The target is the gliding motility lipoprotein GldH from Bacteroidales, possibly a single domain of it.

Target sequence: MNHYVSHLRSILPMNAKSSARWSLFLFATGFAGIMSSCLENSGVEFSSFVDIPESGIPSGWEYEFSPVPTDSCNVDSIPYDVMIVVRYSASAKPREITFNLEEISFGMECPDSTKLTIPLFDKEDRPIGNGIYSIYETTDTLHRSIKIPEGYSISVGSNIPQEETEGIHAIGIVMSRSGAYKTLKNILDL

Starting binder sequence: MSEVEEYVVTYRGRTYYLILYRGVLRAYQLHEDKDPREPGVPRRLVRDPAERAALREIIARLRA

A model of the two together, with the target as the first chain:
């Protein structure tokens, strides 16, 4: 029995002409990319979605997101807002979804673990989120005005039976600079 | 940012994604044997101390 080892040595971000691989990342964020072009004035620097299987969220497993500032000089210095987005069907089984959130950064051995419950339908069984063609999105704020540590990662998972999360289509993390909206809003309110 | 090391290893039939930064290990078990840099690859943080110690030993051998 042989140990199989693969080295993924990562030394520097954004180097030579490997920007050709950048189009692949834009392809993976295509849905969010369309909405992000409408949000460029909000200072969005990370927008990534993962597709959930039709059978639901795999119970006991997590999806990882690594929201990092576009400019590495903003790590640990510029405040950001971090949001979670849930995309779901009008026929989604859960009326609300409870996530296990785990947040970790370089230098931490144990994550910060919390739970977050997002209502998907109101008391009249109407989707709370905004939607078109029976697909709805609901957003919740994870953090306001935080500095992003080096190696920051958010993991999102569910521990209820997978079939009870059928109709959840995607989970996304969106990160934007704090204050861009507030500064513009304050100017307009004068 | 410099000096972060990343490894993908197989141990006891499971695939792990390992990140080492200044002696601190962040270790994930991957749900499937897929590229951990692709979004949407489910994973689970390794918390068991014995399992973490075994993974550190594997890293030590690779760095030698």
């Amino acid at each position: 029995m042989n140990h199989y080892v693969s080295h993924l040595r990562s030394i520097l971000p954004m180097n030579a002409k490997s920007s050709a691989r950048w189009s692949l990342f834009l392809f993976a964020t295509g849905f969010a990319g369309i909405m992000s072009s409408c949000l460029e004035n909000s200072g969005v620097e990370f927008s990534s979605f993962v597709d959930i299987p039709e059978s639901g969220i795999p119970s006991g497993w997590e999806y990882e997101f690594s929201p990092v500032p576009t400019d590495s000089c903003n790590v640990d210095s510029i405040p950001y807002d971090v949001m979670i987005v849930v995309r779901y069907s009008a026929s989604a089984k859960p009326r609300e979804i409870t996530f296990n959130l785990e947040e970790i950064s370089f230098g931490m051995e144990c994550p910060d673990s919390t739970k977050l419950t997002i209502p998907l339908f109101d008391k009249e069984d109407r989707p709370i989120g905004n939607g078109i063609y029976s697909i709805y999105e609901t957003t919740d704020t994870l953090h306001r005005s935080i500095k992003i540590p080096e190696g920051y990662s958010i993991s999102v998972g569910s521990n209820i039976p997978q079939e009870e999360t059928e109709g959840i289509h995607a989970i996304g993390i969106v990160m934007s600079r704090s204050g861009a909206y507030k500064t513009l809003k304050n100017i307009l309110d004068l | 940012m410099s000096e972060v090391e990343e490894y993908v290893v197989t141990y006891r039939g499971r695939t792990y994604y390992l990140i080492l930064y200044r002696g601190v290990l962040r270790a994930y078990q991957l749900h499937e044997d897929k590229d951990p840099r692709e979004p949407g690859v489910p994973r689970r943080l390794v918390r068991d101390p014995a399992e973490r110690a075994a993974l550190r030993e594997i890293i030590a051998r690779l760095r030698a």

All the structures and binding outcomes described here came from computer prediction, and none was measured.

We begin at the binder's N-terminus, with the mutation M1L. The methionine there had no stable contact with the target. Predicted binding was essentially unchanged, so the starting design remained the reference, the best design so far against which each variant was compared. The binder sat a little differently, but leucine found no partner either, suggesting that one hydrophobic side chain was as good as the other here.

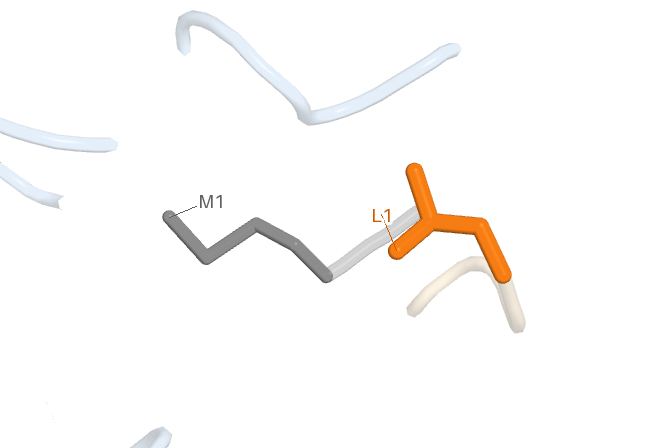
The binder's M1L site, with no target residue near enough to draw; in the close-ups the old side chain is gray, the new one orange and target residues blue. In every panel, a dashed line is a polar contact in that particular model; the text follows the consensus of the predictions, so the two can differ.

In the binder's third strand, R26 lay against target I104 and hydrogen-bonded to the backbone of target S105 and G151. Replacing it, in R26M, brought a predicted loss. Methionine still reached I104, but its side chain cannot donate hydrogen bonds, and both disappeared. As the binder moved, its Y28 also let go of target E64, and its V8 of target L8. Arginine's polar tip had probably helped hold this strand in position.

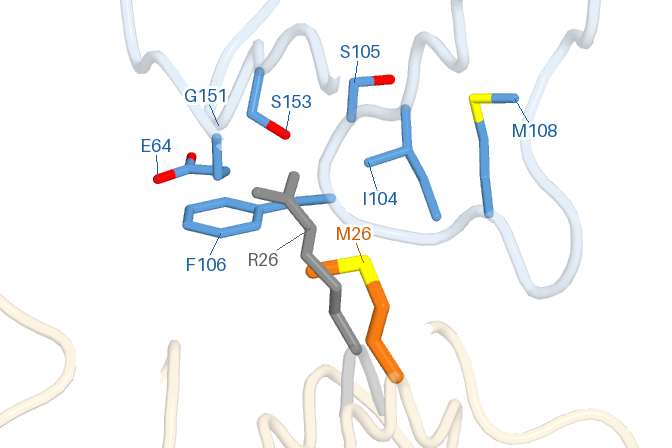
R26M, with target residues including E64, I104, S105 and G151.

The next variant, R56Q, altered an arginine in the binder's helix that formed a salt bridge with target E109. The prediction hardly moved, and the reference stayed. Glutamine made no lasting contact, and binder V8 again came away from target L8. Perhaps the bridge was dispensable because binder R52 also paired with E109.

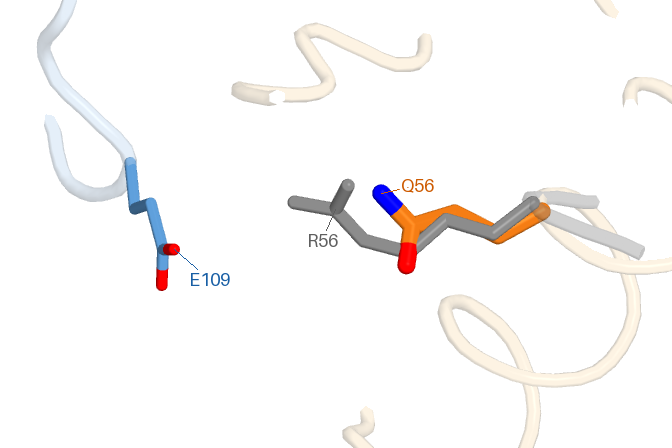
R56Q beside target E109.

P42Q changed a loop proline just ahead of the binder's fourth strand, where it rested on target Y63. The result was a large predicted loss. The variant could not be placed on the target with confidence, leaving no new contacts to read. Proline both stacks well on aromatic rings and restrains the backbone, and a flexible, polar glutamine may have given up both advantages.

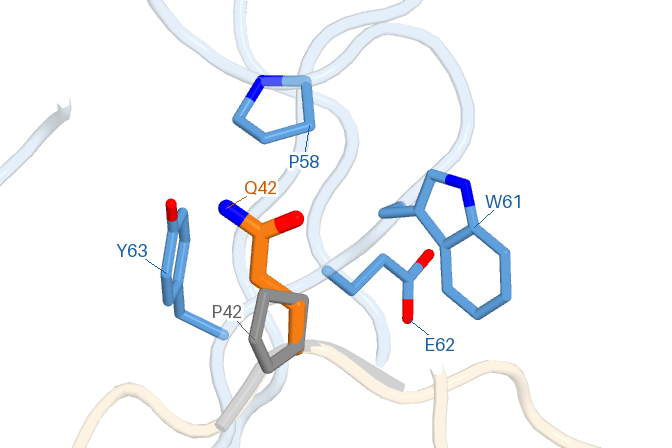
P42Q laid onto the earlier pose, with target P58, W61, E62 and Y63.

The same loop held P39, which only grazed target S48 and V50. With P39N, the predicted loss was again large, and again no reliable binding arrangement emerged. Such faint contacts hardly explain so much, so this proline may have mattered mainly for the shape of the loop.

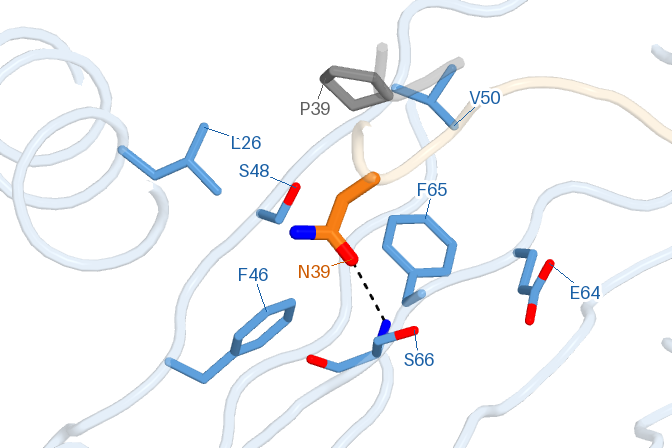
P39N, with target residues including S48, V50 and E64.

Back at the N-terminus, M1Q put a polar amide in place of the unengaged methionine. This gave a predicted gain, and the variant became the reference. The binder shifted, Q1 brushed target E150, and binder V8 parted from target L8. Glutamine may suit an acidic neighbor better than methionine or leucine did, though so light a touch is a thin explanation.

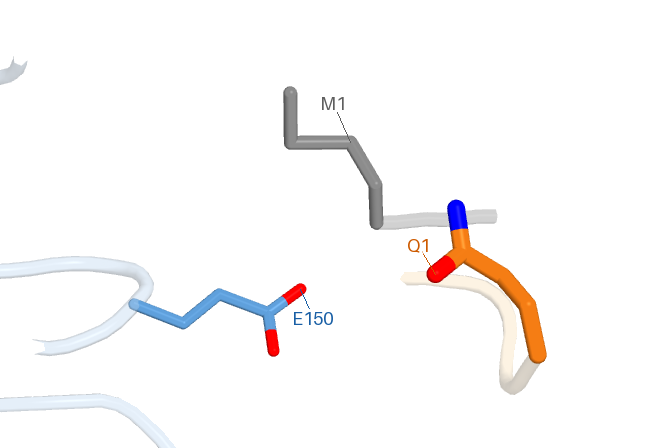
M1Q near target E150, with the old binder laid onto the new pose.

On this new background, D35N removed the charge from a binder loop residue that had no persistent target contact. A large predicted loss followed. The binder moved, but asparagine was no more engaged than aspartate, so the contacts did not account for it. One possibility is that the carboxylate stabilized the binder's own loop.

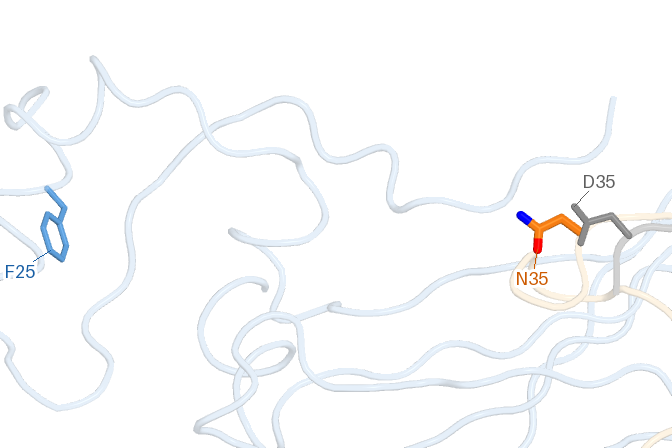
D35N and target F25.

Now consider R43L, in the fourth strand. The arginine made a backbone-to-backbone hydrogen bond with target E62, and its side chain lay along target E64 and formed a salt bridge to it. This variant showed a predicted loss. Leucine preserved the backbone bond and the packing, but not the bridge. Elsewhere, binder P42 picked up target W61, while binder R26 lost its bond to target S105. The likely lesson is that filling the space beside E64 was not enough without the complementary charge.

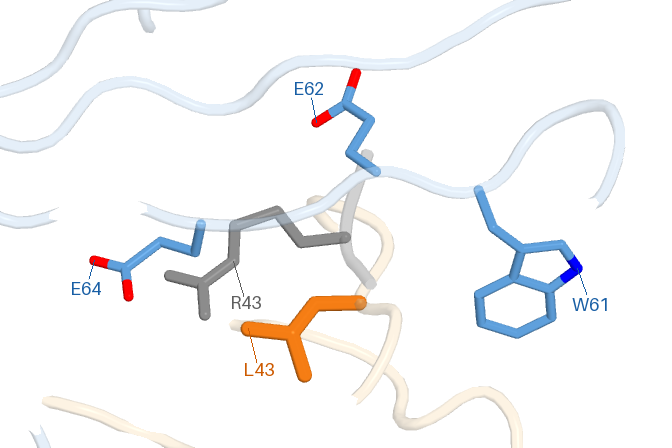
R43L with target W61, E62 and E64.

H31K lay in the loop following the third strand, where the histidine leaned on target W61. The lysine variant produced a predicted gain and took over as the reference, carrying M1Q with it. In the adjusted pose, K31 kept W61 and also reached target P58. Lysine's long, flexible hydrocarbon stem can lie across ring faces, and the wider coverage plausibly explained the improvement.

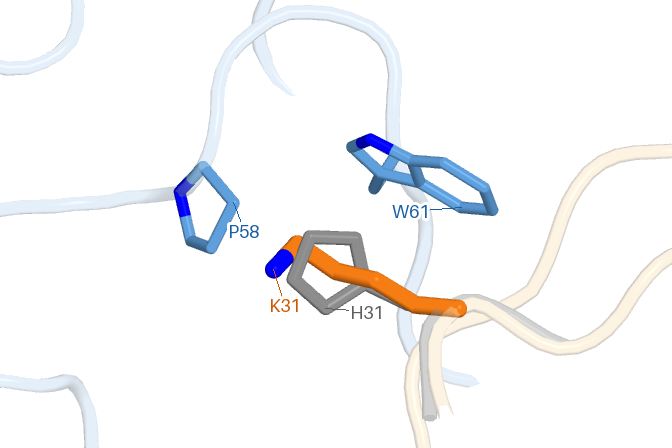
H31K with target P58 and W61.

E57R reversed the charge of a helix residue that had no regular partner on the target. There was neither a predicted gain nor a loss, and the mutation was not kept. Arginine also stayed clear of the target, so charge at this position seemed to matter little.

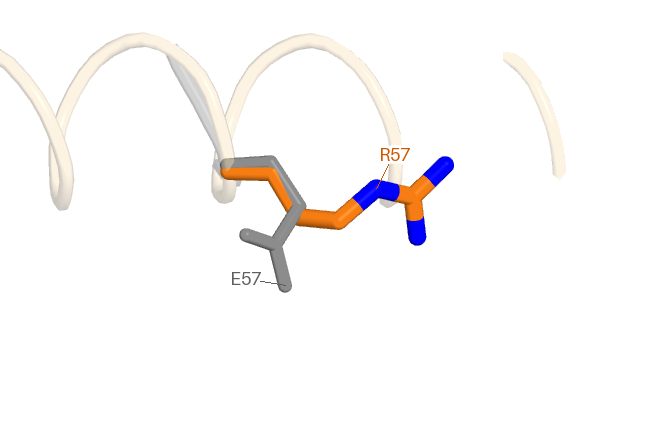
The E57R site, with the old binder laid onto the new pose and no target residue near enough to draw.

In the third strand, binder L30 made only glancing contact with target W61. Substituting an aromatic ring, L30F, led to a large predicted loss. Phenylalanine got no better hold on W61, and the binder shifted, bringing its R26 against target F106. These contacts did not explain the drop, though the bulky, rigid ring may have disturbed the neighboring strand or loop.

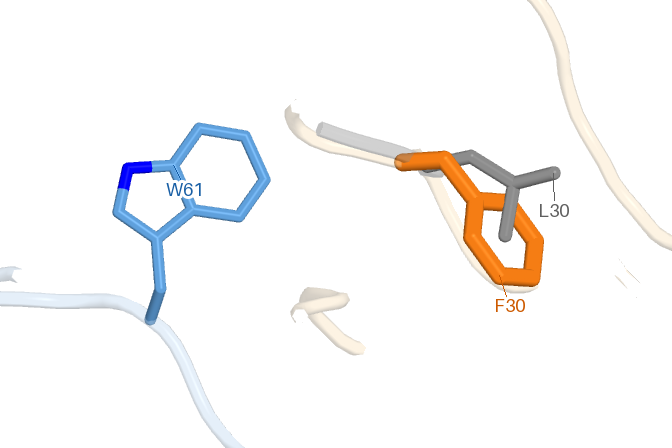
L30F and target W61, with the old binder laid onto the new pose.

Between the fourth strand and the helix, binder R47 formed a salt bridge with target E102. For R47I, the predicted loss was large. No trustworthy pose was found, so the reason can only be inferred. Isoleucine could not pair with the glutamate, and its branched shape may also have suited the loop poorly.

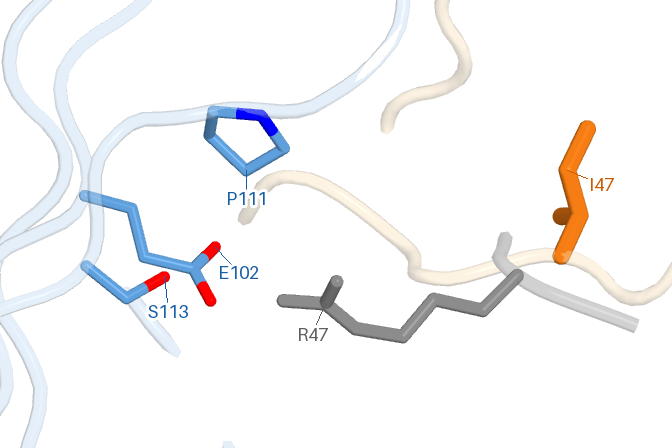
R47I laid onto the earlier pose, with target E102, P111 and S113.

Y21F removed the hydroxyl from a tyrosine in the binder's second strand that sat against target F106 and G107. Predicted binding held level, leaving the reference in place. Phenylalanine retained F106 but not G107, and binder R26 also came to touch F106. The aromatic ring, common to both residues, was apparently the useful part.

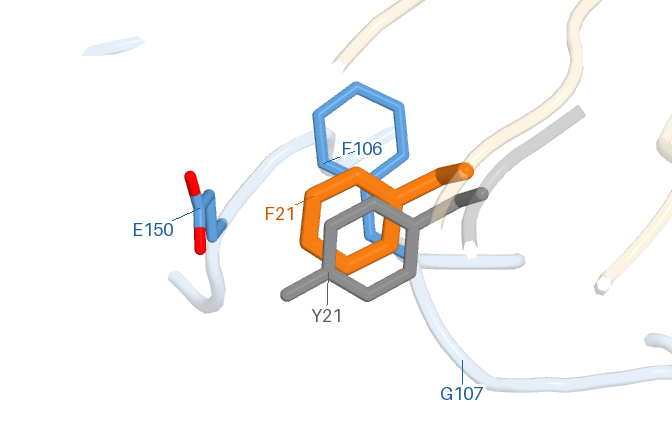
Y21F with target F106, G107 and E150.

Returning to the fourth strand, L45H replaced a leucine that rested on target P111. Here came a predicted gain, and this became the reference, with M1Q and H31K retained. The binder resettled with histidine touching target E102 and I104 as well as P111. A flat, polar ring may fit this mixed patch well, covering the hydrophobic side chains while tolerating the carboxylate next to them.

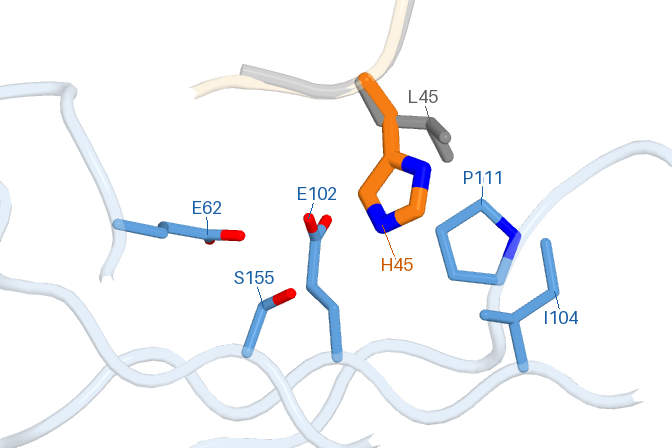
L45H with target residues including E102, I104 and P111, the old binder laid onto the new pose.

R22L concerned the turn after the binder's second strand, where the arginine had no settled contact with the target. It made no real difference to predicted binding and was set aside. Leucine made no steady contact either, consistent with a position that contributed little to the interface.

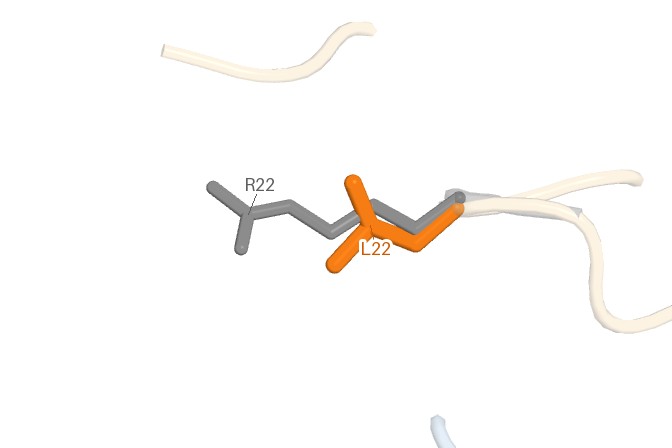
The R22L site, with the old binder laid onto the new pose and no target residue near enough to draw.

With L30Q, we revisit the binder leucine that skimmed target W61. This time the prediction was about even, and the reference stood. Glutamine touched W61 just as lightly. Since a polar side chain was tolerated, phenylalanine's earlier loss more likely reflected its bulk or shape than a specific need for leucine.

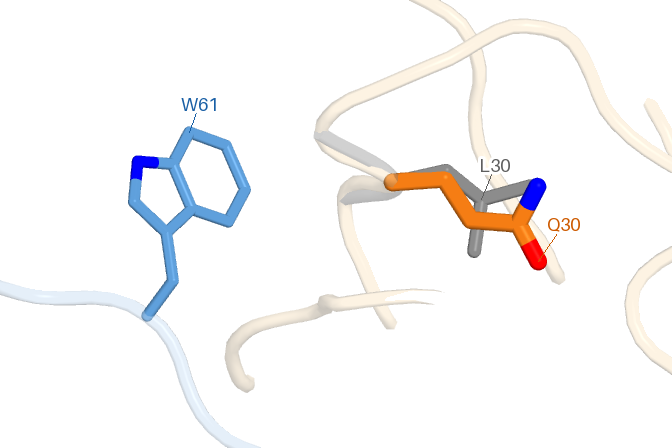
L30Q and target W61, with the old binder laid onto the new pose.

In the binder's long loop, R37 lightly brushed target L24, F25 and L26. The mutation R37L left predicted binding much as it was, and was not adopted. Leucine settled more firmly against F25, a natural hydrophobic pairing, but that contact evidently added little overall.

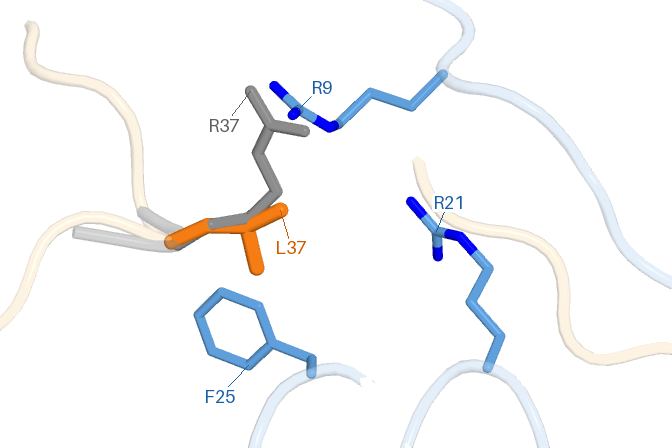
R37L with target R9, R21 and F25.

The best design was therefore the one combining M1Q, H31K and L45H. It showed a large predicted gain over the start, with a confidently modelled interface.

Final binder sequence: QSEVEEYVVTYRGRTYYLILYRGVLRAYQLKEDKDPREPGVPRRHVRDPAERAALREIIARLRA

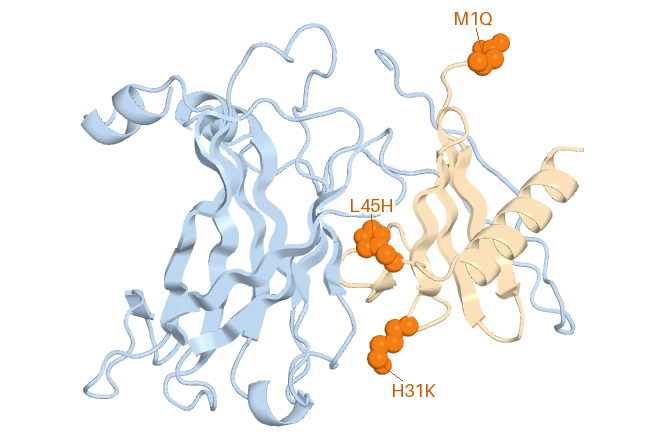
The final complex, with the target pale blue, the binder pale orange and the side chains that differ from the start as orange spheres.

So what does this target want? The predictions favored a binder strand paired with the backbone of target E62, and positive charges facing the nearby glutamates: binder R43 for target E64, and binder R47 for target E102. They also favored arginine at binder position 26, where it could both cover target I104 and hydrogen-bond to the target backbone. At target E109, binder R52 and R56 both formed bridges, but that of R56 appeared expendable.

Around those anchors, the predictions preferred side chains that spanned neighboring target residues, with lysine at binder position 31 across P58 and W61, and histidine at 45 across E102, I104 and P111. Either tyrosine or phenylalanine served at binder position 21 against target F106, and glutamine was preferred at position 1, for less clear reasons.

The predictions argued against hydrophobic replacements for binder R26, R43 and R47, and against a bulky ring at position 30. They also favored preserving binder D35, P39 and P42, a reminder that a loop residue can matter greatly even when it makes little or no contact with the target.